# Stepwise mutation of a minibinder against 3-hydroxyacyl-ACP dehydratase

The target was 3-hydroxyacyl-ACP dehydratase from Bacteroidia.

Target sequence: MMTLPHTTNGLIPQKHPFVLVDQIISVSDKITICHFTVPENHPLVDNGKLSEGGLVENIAQTAAAGNGYQAKELGMEVPIGFIAGIKKVKIIRLPDVLSILKTIVTQENRVMDYNLIKGEVFLNDELIASCNMKIYCPS

Starting minibinder: NRFRDREPTREARQRWLDLQAELTEEIREVQAEGGPDGEIPPVRPLYPMPDEEYEAFLEAFRR

Modelled complex:
Amino acid sequence: MMTLPHTTNGLIPQKHPFVLVDQIISVSDKITICHFTVPENHPLVDNGKLSEGGLVENIAQTAAAGNGYQAKELGMEVPIGFIAGIKKVKIIRLPDVLSILKTIVTQENRVMDYNLIKGEVFLNDELIASCNMKIYCPS
Amino acid sequence: NRFRDREPTREARQRWLDLQAELTEEIREVQAEGGPDGEIPPVRPLYPMPDEEYEAFLEAFRR
């Protein structure tokens, strides 16, 4: 059993500098929580802030980390996923570099090879971004 | 899965960055036009993917 909190190394397929999650904090039946400190030199940082695409990708990588954790717990390989759709996107505020993000992904449904999730990103306990996302994870 | 174990090529990295820039522009357009209920349907890999695999994926997905 992997002890939490844990680095996301080995839980997602992304490698530096494309990583957008640092730690997986908790995993329950349908909820994954990750943290991410926005690096000063991340490719998705522009004018000292993480971009809208970066926030959505942070949500996607949080979902991937939860799936990776669960796969590792079952002795399985880390799954590969693709963003297949994004709905209800709301970007309230772009976070500055060095901000620490808390991202909560809730798995709402699975239909065939698609996971339907809600992602919410918080900075200092304030919601700064959210979306619904459809992730294709072939089995 | 073989591409999980490799360093991405320069081309795969650049394509991923280009897709992320497109995503940012699409989000801005959706928020400007209709608020948060808009849908962004483009398929995007979660990691830099080699060109052959990405093109094969797009072809299969669009079918």

All structures were computer models, and effects on binding were predicted from them, not measured.

## Step 1: R13W and W16E

With R13W and W16E, predicted affinity fell. In the binder's first helix, Arg13 had rested against target Phe18, and Trp16 against target Phe18, Leu44 and Glu57. The variant could not be placed reliably and was dropped. Glu16 plausibly uncovered a hydrophobic patch while bringing a like charge near the target's Glu57, though Trp13 may also have contributed.

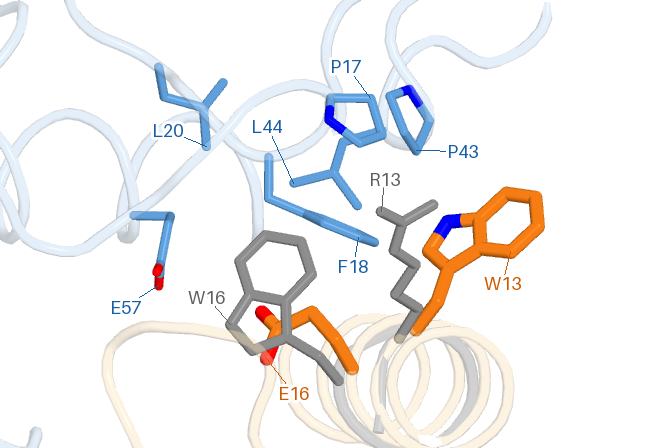
W16E and R13W near target Phe18, Leu44 and Glu57, with old side chains gray, new ones orange and target residues blue. Each close-up shows one of several predicted models, with close polar atoms joined by dashes; the text goes by what most predictions agree on, which may be fewer bonds.

## Step 2: V30I

V30I left predicted affinity about the same and was not kept. Binder Val30, in the first helix, had only grazed target Val89, and the larger isoleucine found no lasting partner. Nearby, binder Ile27 lost touch with target Val56 at no evident cost.

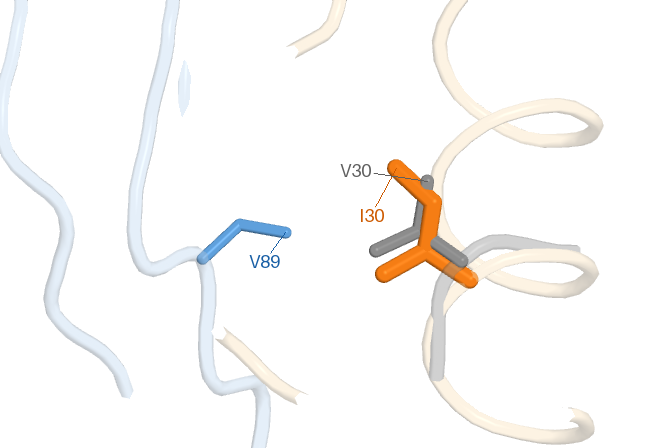
V30I beside target Val89.

## Step 3: R28E and E39K

The charge reversals R28E and E39K lowered predicted affinity and were discarded. The binder's helical Arg28 had formed a salt bridge with target Glu52, while its loop residue Glu39 lay against target Lys87. No dependable model of the new complex emerged, but each mutation would have brought like charges together, suggesting repulsion at either site or both.

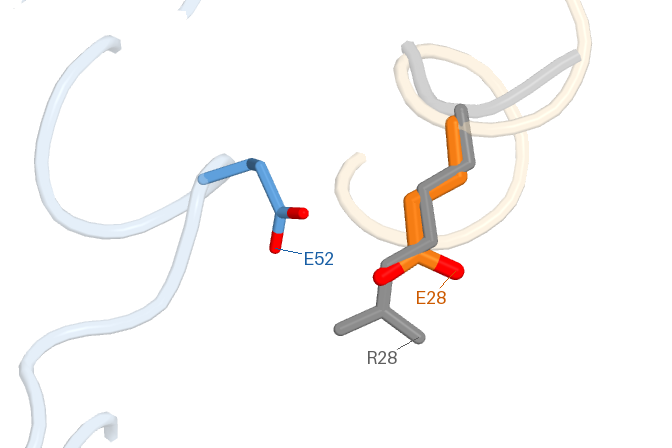
R28E beside target Glu52.

## Step 4: Q20V and L23M

Predicted affinity held steady after Q20V and L23M. In the first helix, Val20 kept glutamine's contact with target Leu44 and added Gly53 and Glu57. Binder Met23 kept leucine's contacts with target Gly53 and Val56 and also reached Glu57 and Ile86. Touching more of the target brought no net benefit, so the starting sequence remained the working design.

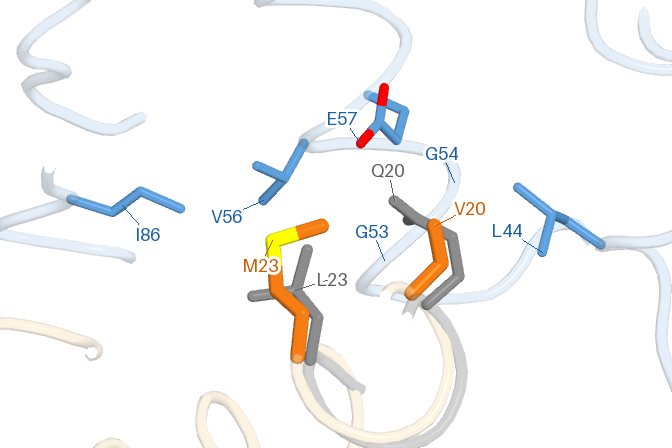
L23M and Q20V among target Leu44, Gly53, Val56, Glu57 and Ile86.

## Step 5: E7D and I27K

E7D and I27K sent predicted affinity sharply down and were rejected. The binder's loop residue Glu7 had lacked a stable partner, whereas its helical Ile27 had nestled among target Glu52, Val56 and Val89. Burying a charged lysine beside those valines seemed the likelier problem, but the mutations were not separated and the variant's placement was uncertain.

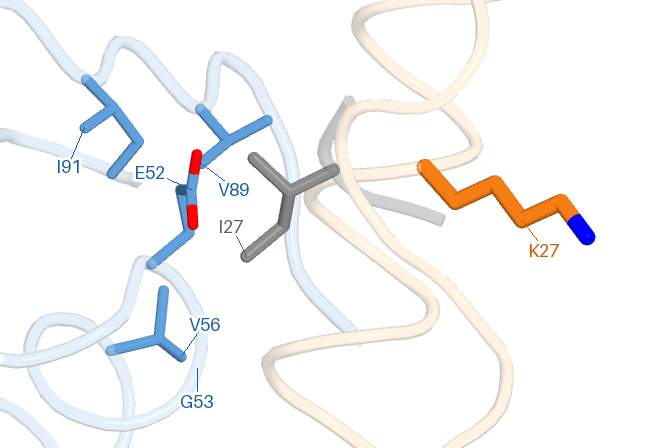
I27K, overlaid on the earlier design's pose, near target Glu52, Val56 and Val89.

## Step 6: F57M

F57M made little difference to predicted affinity and was not adopted at this step. In the binder's second helix, Phe57 had touched target Phe82 and Tyr136, while methionine reached only Phe82. An aromatic ring thus appeared dispensable here when a flexible hydrophobic chain took its place.

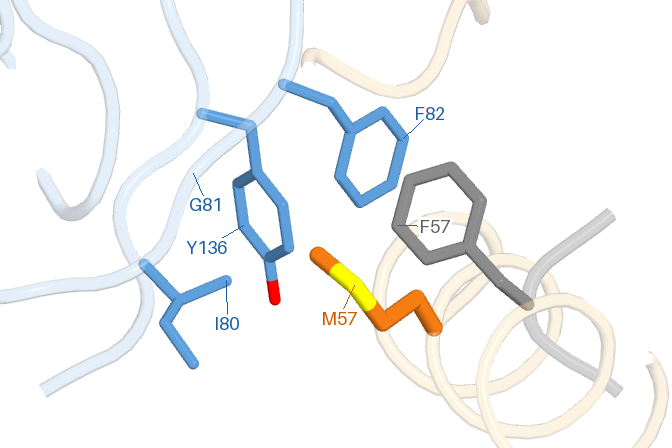
F57M near target Phe82 and Tyr136.

## Step 7: Q20H and R44I

Predicted affinity rose with Q20H and R44I, and both entered the working design. Like glutamine, binder His20 lay against target Leu44, but it also met Glu57 and hydrogen-bonded to it. In the binder's long loop between the helices, Ile44 preserved arginine's backbone hydrogen bond to target Ile83 and added packing against that residue.

Histidine can donate a hydrogen bond to a carboxylate, and isoleucine suits a nonpolar neighbour, so either mutation could have helped. Binder Leu23 also gained contact with target Ile86.

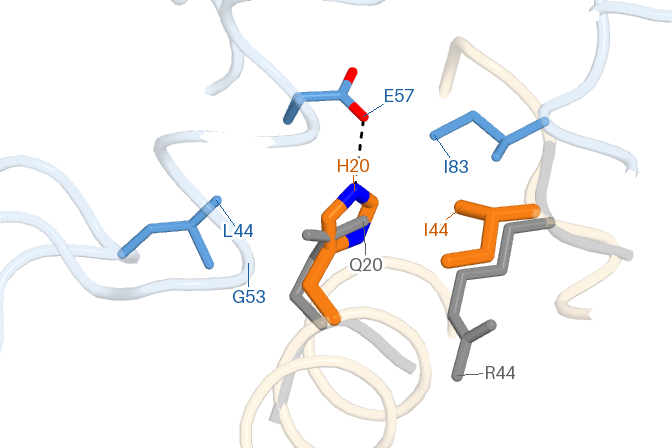
Q20H and R44I with target Leu44, Glu57 and Ile83.

## Step 8: I27N, Q31W, E39W and M49K

Combining I27N, Q31W, E39W and M49K caused a large fall in predicted affinity, and none was kept. Binder Ile27 had touched target Glu52 and Val89, and binder Met49 target Phe82. The binder's Gln31 had hydrogen-bonded to the backbone of target Ile91, and its Glu39 had been salt-bridged to target Lys134.

The new contacts could not be modelled with confidence. Polar groups at hydrophobic sites, bulky tryptophans and the missing negative charge were all possible causes.

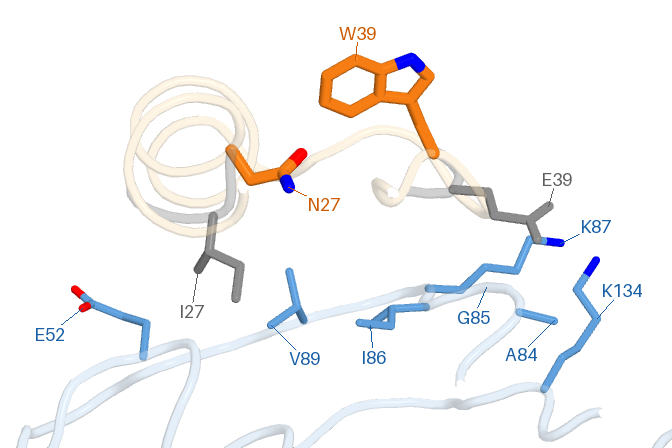
E39W and I27N, superimposed on the earlier design's pose, near target Glu52, Lys87, Val89 and Lys134.

## Step 9: L46S

After L46S, predicted affinity was essentially unchanged, and the working design stayed as it was. Binder Leu46, in the long loop, had leaned on target Gly81 and Ile83. Serine gave up that packing, retained the backbone hydrogen bonds to target Gln14 and Gly81, and added a side-chain bond to the Gly81 backbone. The polar gain may have offset the hydrophobic loss.

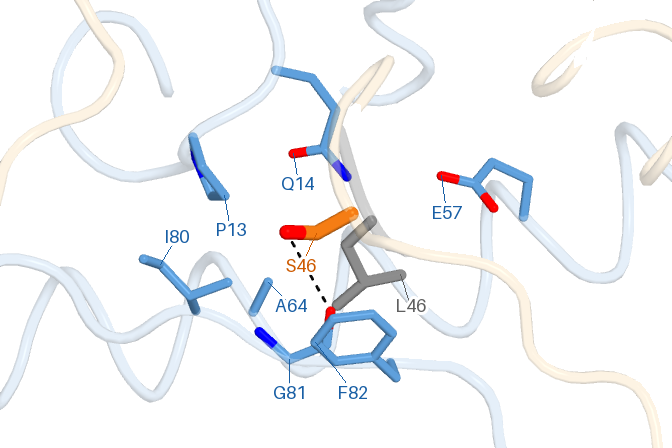
L46S near target Gln14, Gly81 and Phe82.

## Step 10: E39P and Y47P

The loop mutations E39P and Y47P kept predicted affinity level and were set aside. Binder Pro39 touched target Val89 in place of glutamate's contacts with Gly85, Lys87 and Lys134. Binder Pro47 met target Pro13 and Ile80, as tyrosine had. The backbone bond from binder Ile40 to target Ile86 disappeared, but new packing of binder Pro41 against target Gly85 and Ile86 perhaps compensated.

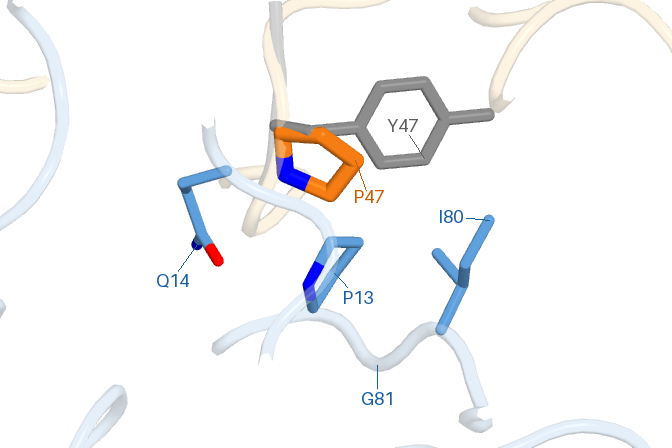
Y47P beside target Pro13 and Ile80.

## Step 11: P36G, G38D, L46S and F57M

Together, P36G, G38D, L46S and F57M raised predicted affinity and were carried forward. In the binder's long loop, Gly36 exchanged proline's packing against target Lys88 and Val89 for a backbone hydrogen bond with Lys88. Binder Asp38, like the glycine before it, only skimmed the target. The binder's Ser46 again bonded to target Gly81, and its Met57 touched target Phe82.

Since L46S and F57M had each been neutral alone, the gain probably came from position 36, position 38 or the combination. Glycine's flexibility may have let the loop settle more comfortably.

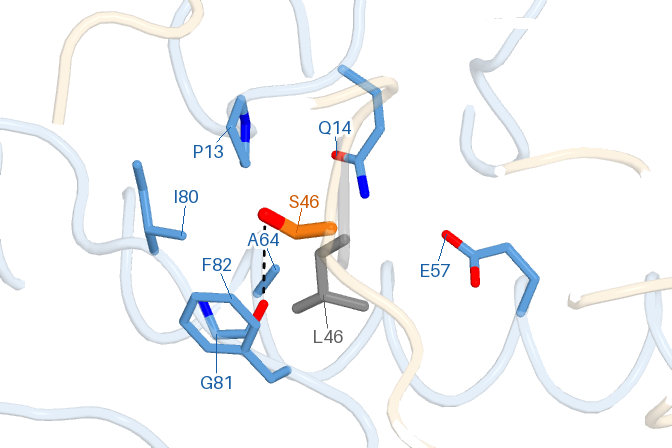
L46S with target Gln14, Ile80 and Gly81.

## Step 12: N1F and I27L

Predicted affinity fell with N1F and I27L, so neither was retained. The binder's first residue had no consistent target contact as either asparagine or phenylalanine. Binder Leu27 kept isoleucine's contacts with target Glu52 and Val89 and even added Val56. The contacts therefore did not explain the fall, although leucine's different branching may have fitted less well.

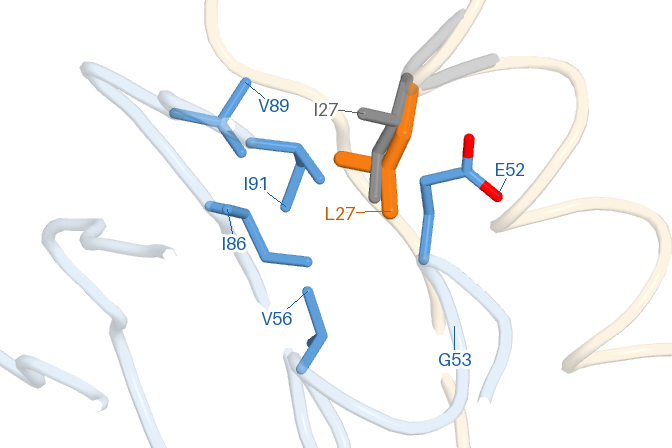
I27L among target Glu52, Val56 and Val89.

## Step 13: Y47V and F61M

Y47V and F61M brought a rise in predicted affinity and joined the working design. In the binder's loop, Val47 touched target Pro13, whereas tyrosine had touched Ile80. In its second helix, Met61 kept phenylalanine's packing against target Ala84 and Tyr136, and engaged target Tyr114 through a backbone hydrogen bond instead of packing.

Elsewhere, binder Leu17, Ile40 and Met57 gained contacts with target Phe18, Val89 and Tyr136, respectively. Smaller side chains may have allowed a closer overall fit, but neither mutation was tested alone.

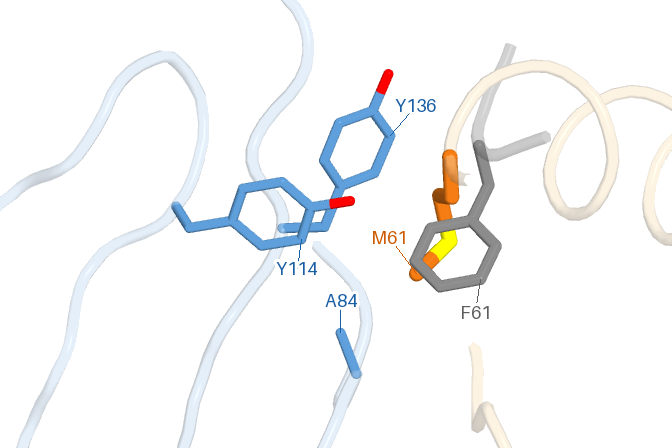
F61M with target Ala84, Tyr114 and Tyr136.

## Step 14: W16H, D37L, I44M and P48W

A steep fall in predicted affinity followed W16H, D37L, I44M and P48W, and the set was dropped. Binder His16 still reached target Phe18 but lost tryptophan's contacts with Leu44 and Glu57, and binder His20 lost its bond to that glutamate.

In the binder's loop, Met44 lacked isoleucine's backbone bond and packing with target Ile83, Trp48 lost proline's contact with target Phe18, and position 37 stayed peripheral. Helix and loop both seemed to loosen, with no single mutation clearly responsible.

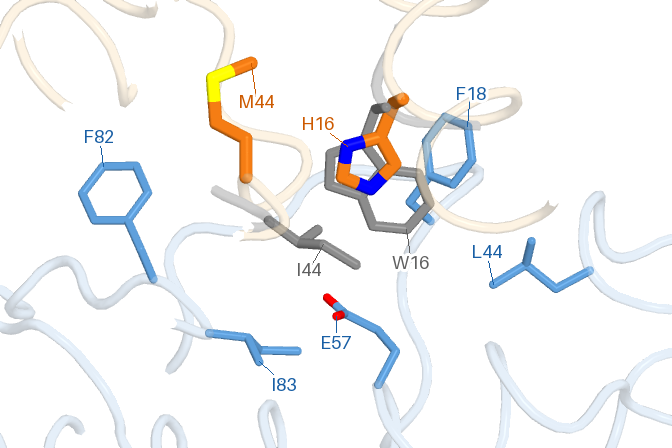
I44M and W16H near target Phe18, Leu44, Glu57, Phe82 and Ile83.

## Step 15: N1H, R4K, H20L and Q31N

With N1H, R4K, H20L and Q31N, predicted affinity fell markedly, leaving the working design unchanged. Binder Leu20 still touched target Leu44 but could not replace histidine's hydrogen bond to Glu57. Binder Asn31, shorter than glutamine, lost both the bond and the packing with target Ile91.

At the binder's N-terminus, Lys4 kept arginine's salt bridge to target Glu77 but not its bond to the Val78 backbone, and binder His1 found no steady partner. The lost hydrogen bonds and packing plausibly added up.

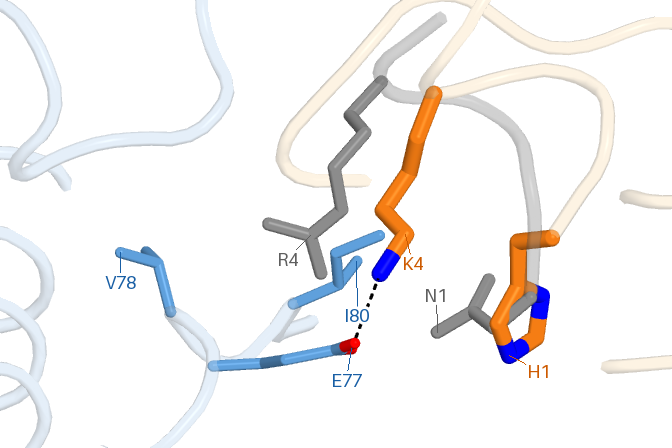
R4K and N1H near target Glu77, Val78 and Ile80.

## Step 16: R4S, T24Y, E39I and M49G

R4S, T24Y, E39I and M49G greatly reduced predicted affinity and were not taken forward. Binder Ser4 and Ile39 gave up salt bridges to target Glu77 and Lys134, respectively. The binder's Tyr24 lost threonine's hydrogen bond to the backbone of target Gly53, and its Gly49 had no side chain to offer target Phe82.

Binder Leu23, Ile27 and Arg28 also lost packing, suggesting that the bulky tyrosine displaced the helix. New contacts from binder Ile39 to target Ile86 and Val89 evidently did not compensate.

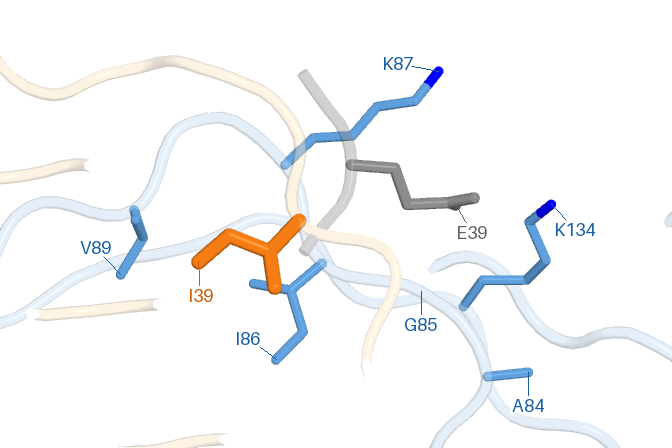
E39I among target Ile86, Lys87, Val89 and Lys134.

## Step 17: Q31L

Predicted affinity rose with Q31L, which was kept. In the binder's first helix, leucine surrendered glutamine's hydrogen bond to the backbone of target Ile91, but stayed against that residue and added Val89. Binder Gly36 also recovered its intermittent backbone bond to target Lys88. This lone mutation suggested that covering the hydrophobic patch was worth more than glutamine's polar contact.

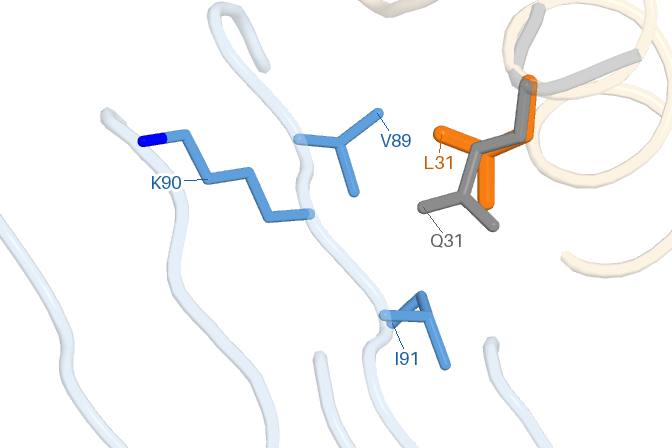
Q31L beside target Val89, Lys90 and Ile91.

## The final design

The best design carried Q20H, Q31L, P36G, G38D, R44I, L46S, Y47V, F57M and F61M. Its predicted affinity was far above that of the start, and its interface was modelled with confidence.

Final sequence: NRFRDREPTREARQRWLDLHAELTEEIREVLAEGGGDDEIPPVIPSVPMPDEEYEAMLEAMRR

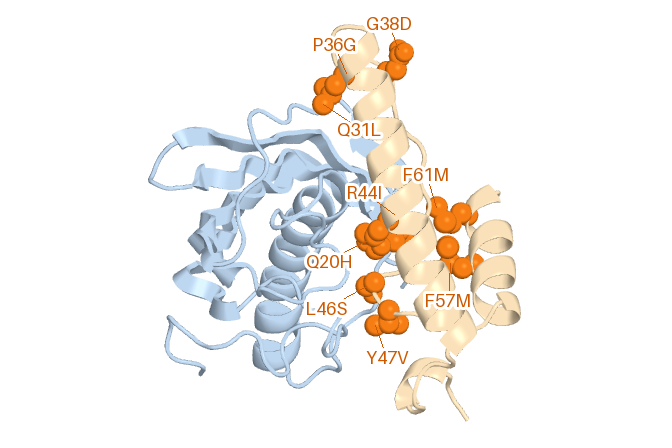
The whole final complex, with the target pale blue, the binder pale orange and side chains that differ from the start as orange spheres.

## What this target wants from a binder

Along the binder's first helix, the predictions favored a large aromatic, Trp16, over target Phe18 and Leu44, and aliphatic residues at 23, 27 and 31 facing target Val56, Ile86, Val89 and Ile91. Matched polar groups accompanied them: binder His20 for target Glu57, a compact Thr24 for the target's Gly53 backbone, and Arg28 for target Glu52.

In the long loop, they favored backbone hydrogen bonds from binder Gly36, Ile40, Ile44 and Ser46 to target Lys88, Ile86, Ile83 and Gly81, respectively. Modest hydrophobic side chains at binder positions 47 to 49, 57 and 61 sufficed to cover target Pro13, Phe18, Phe82 and Tyr136, while binder Arg4 paired with target Glu77.

The predictions disfavored variants that shrank binder Trp16, made position 27 polar, put bulky aromatics at 24 or 48, stripped the hydrophobic chain from 49, or set like charges face to face. Those warnings came from combined mutations, so each remained an inference. Extra contact alone was not reliably rewarded: the favored designs kept the loop's backbone pairing and matched side-chain size and polarity to the surface opposite.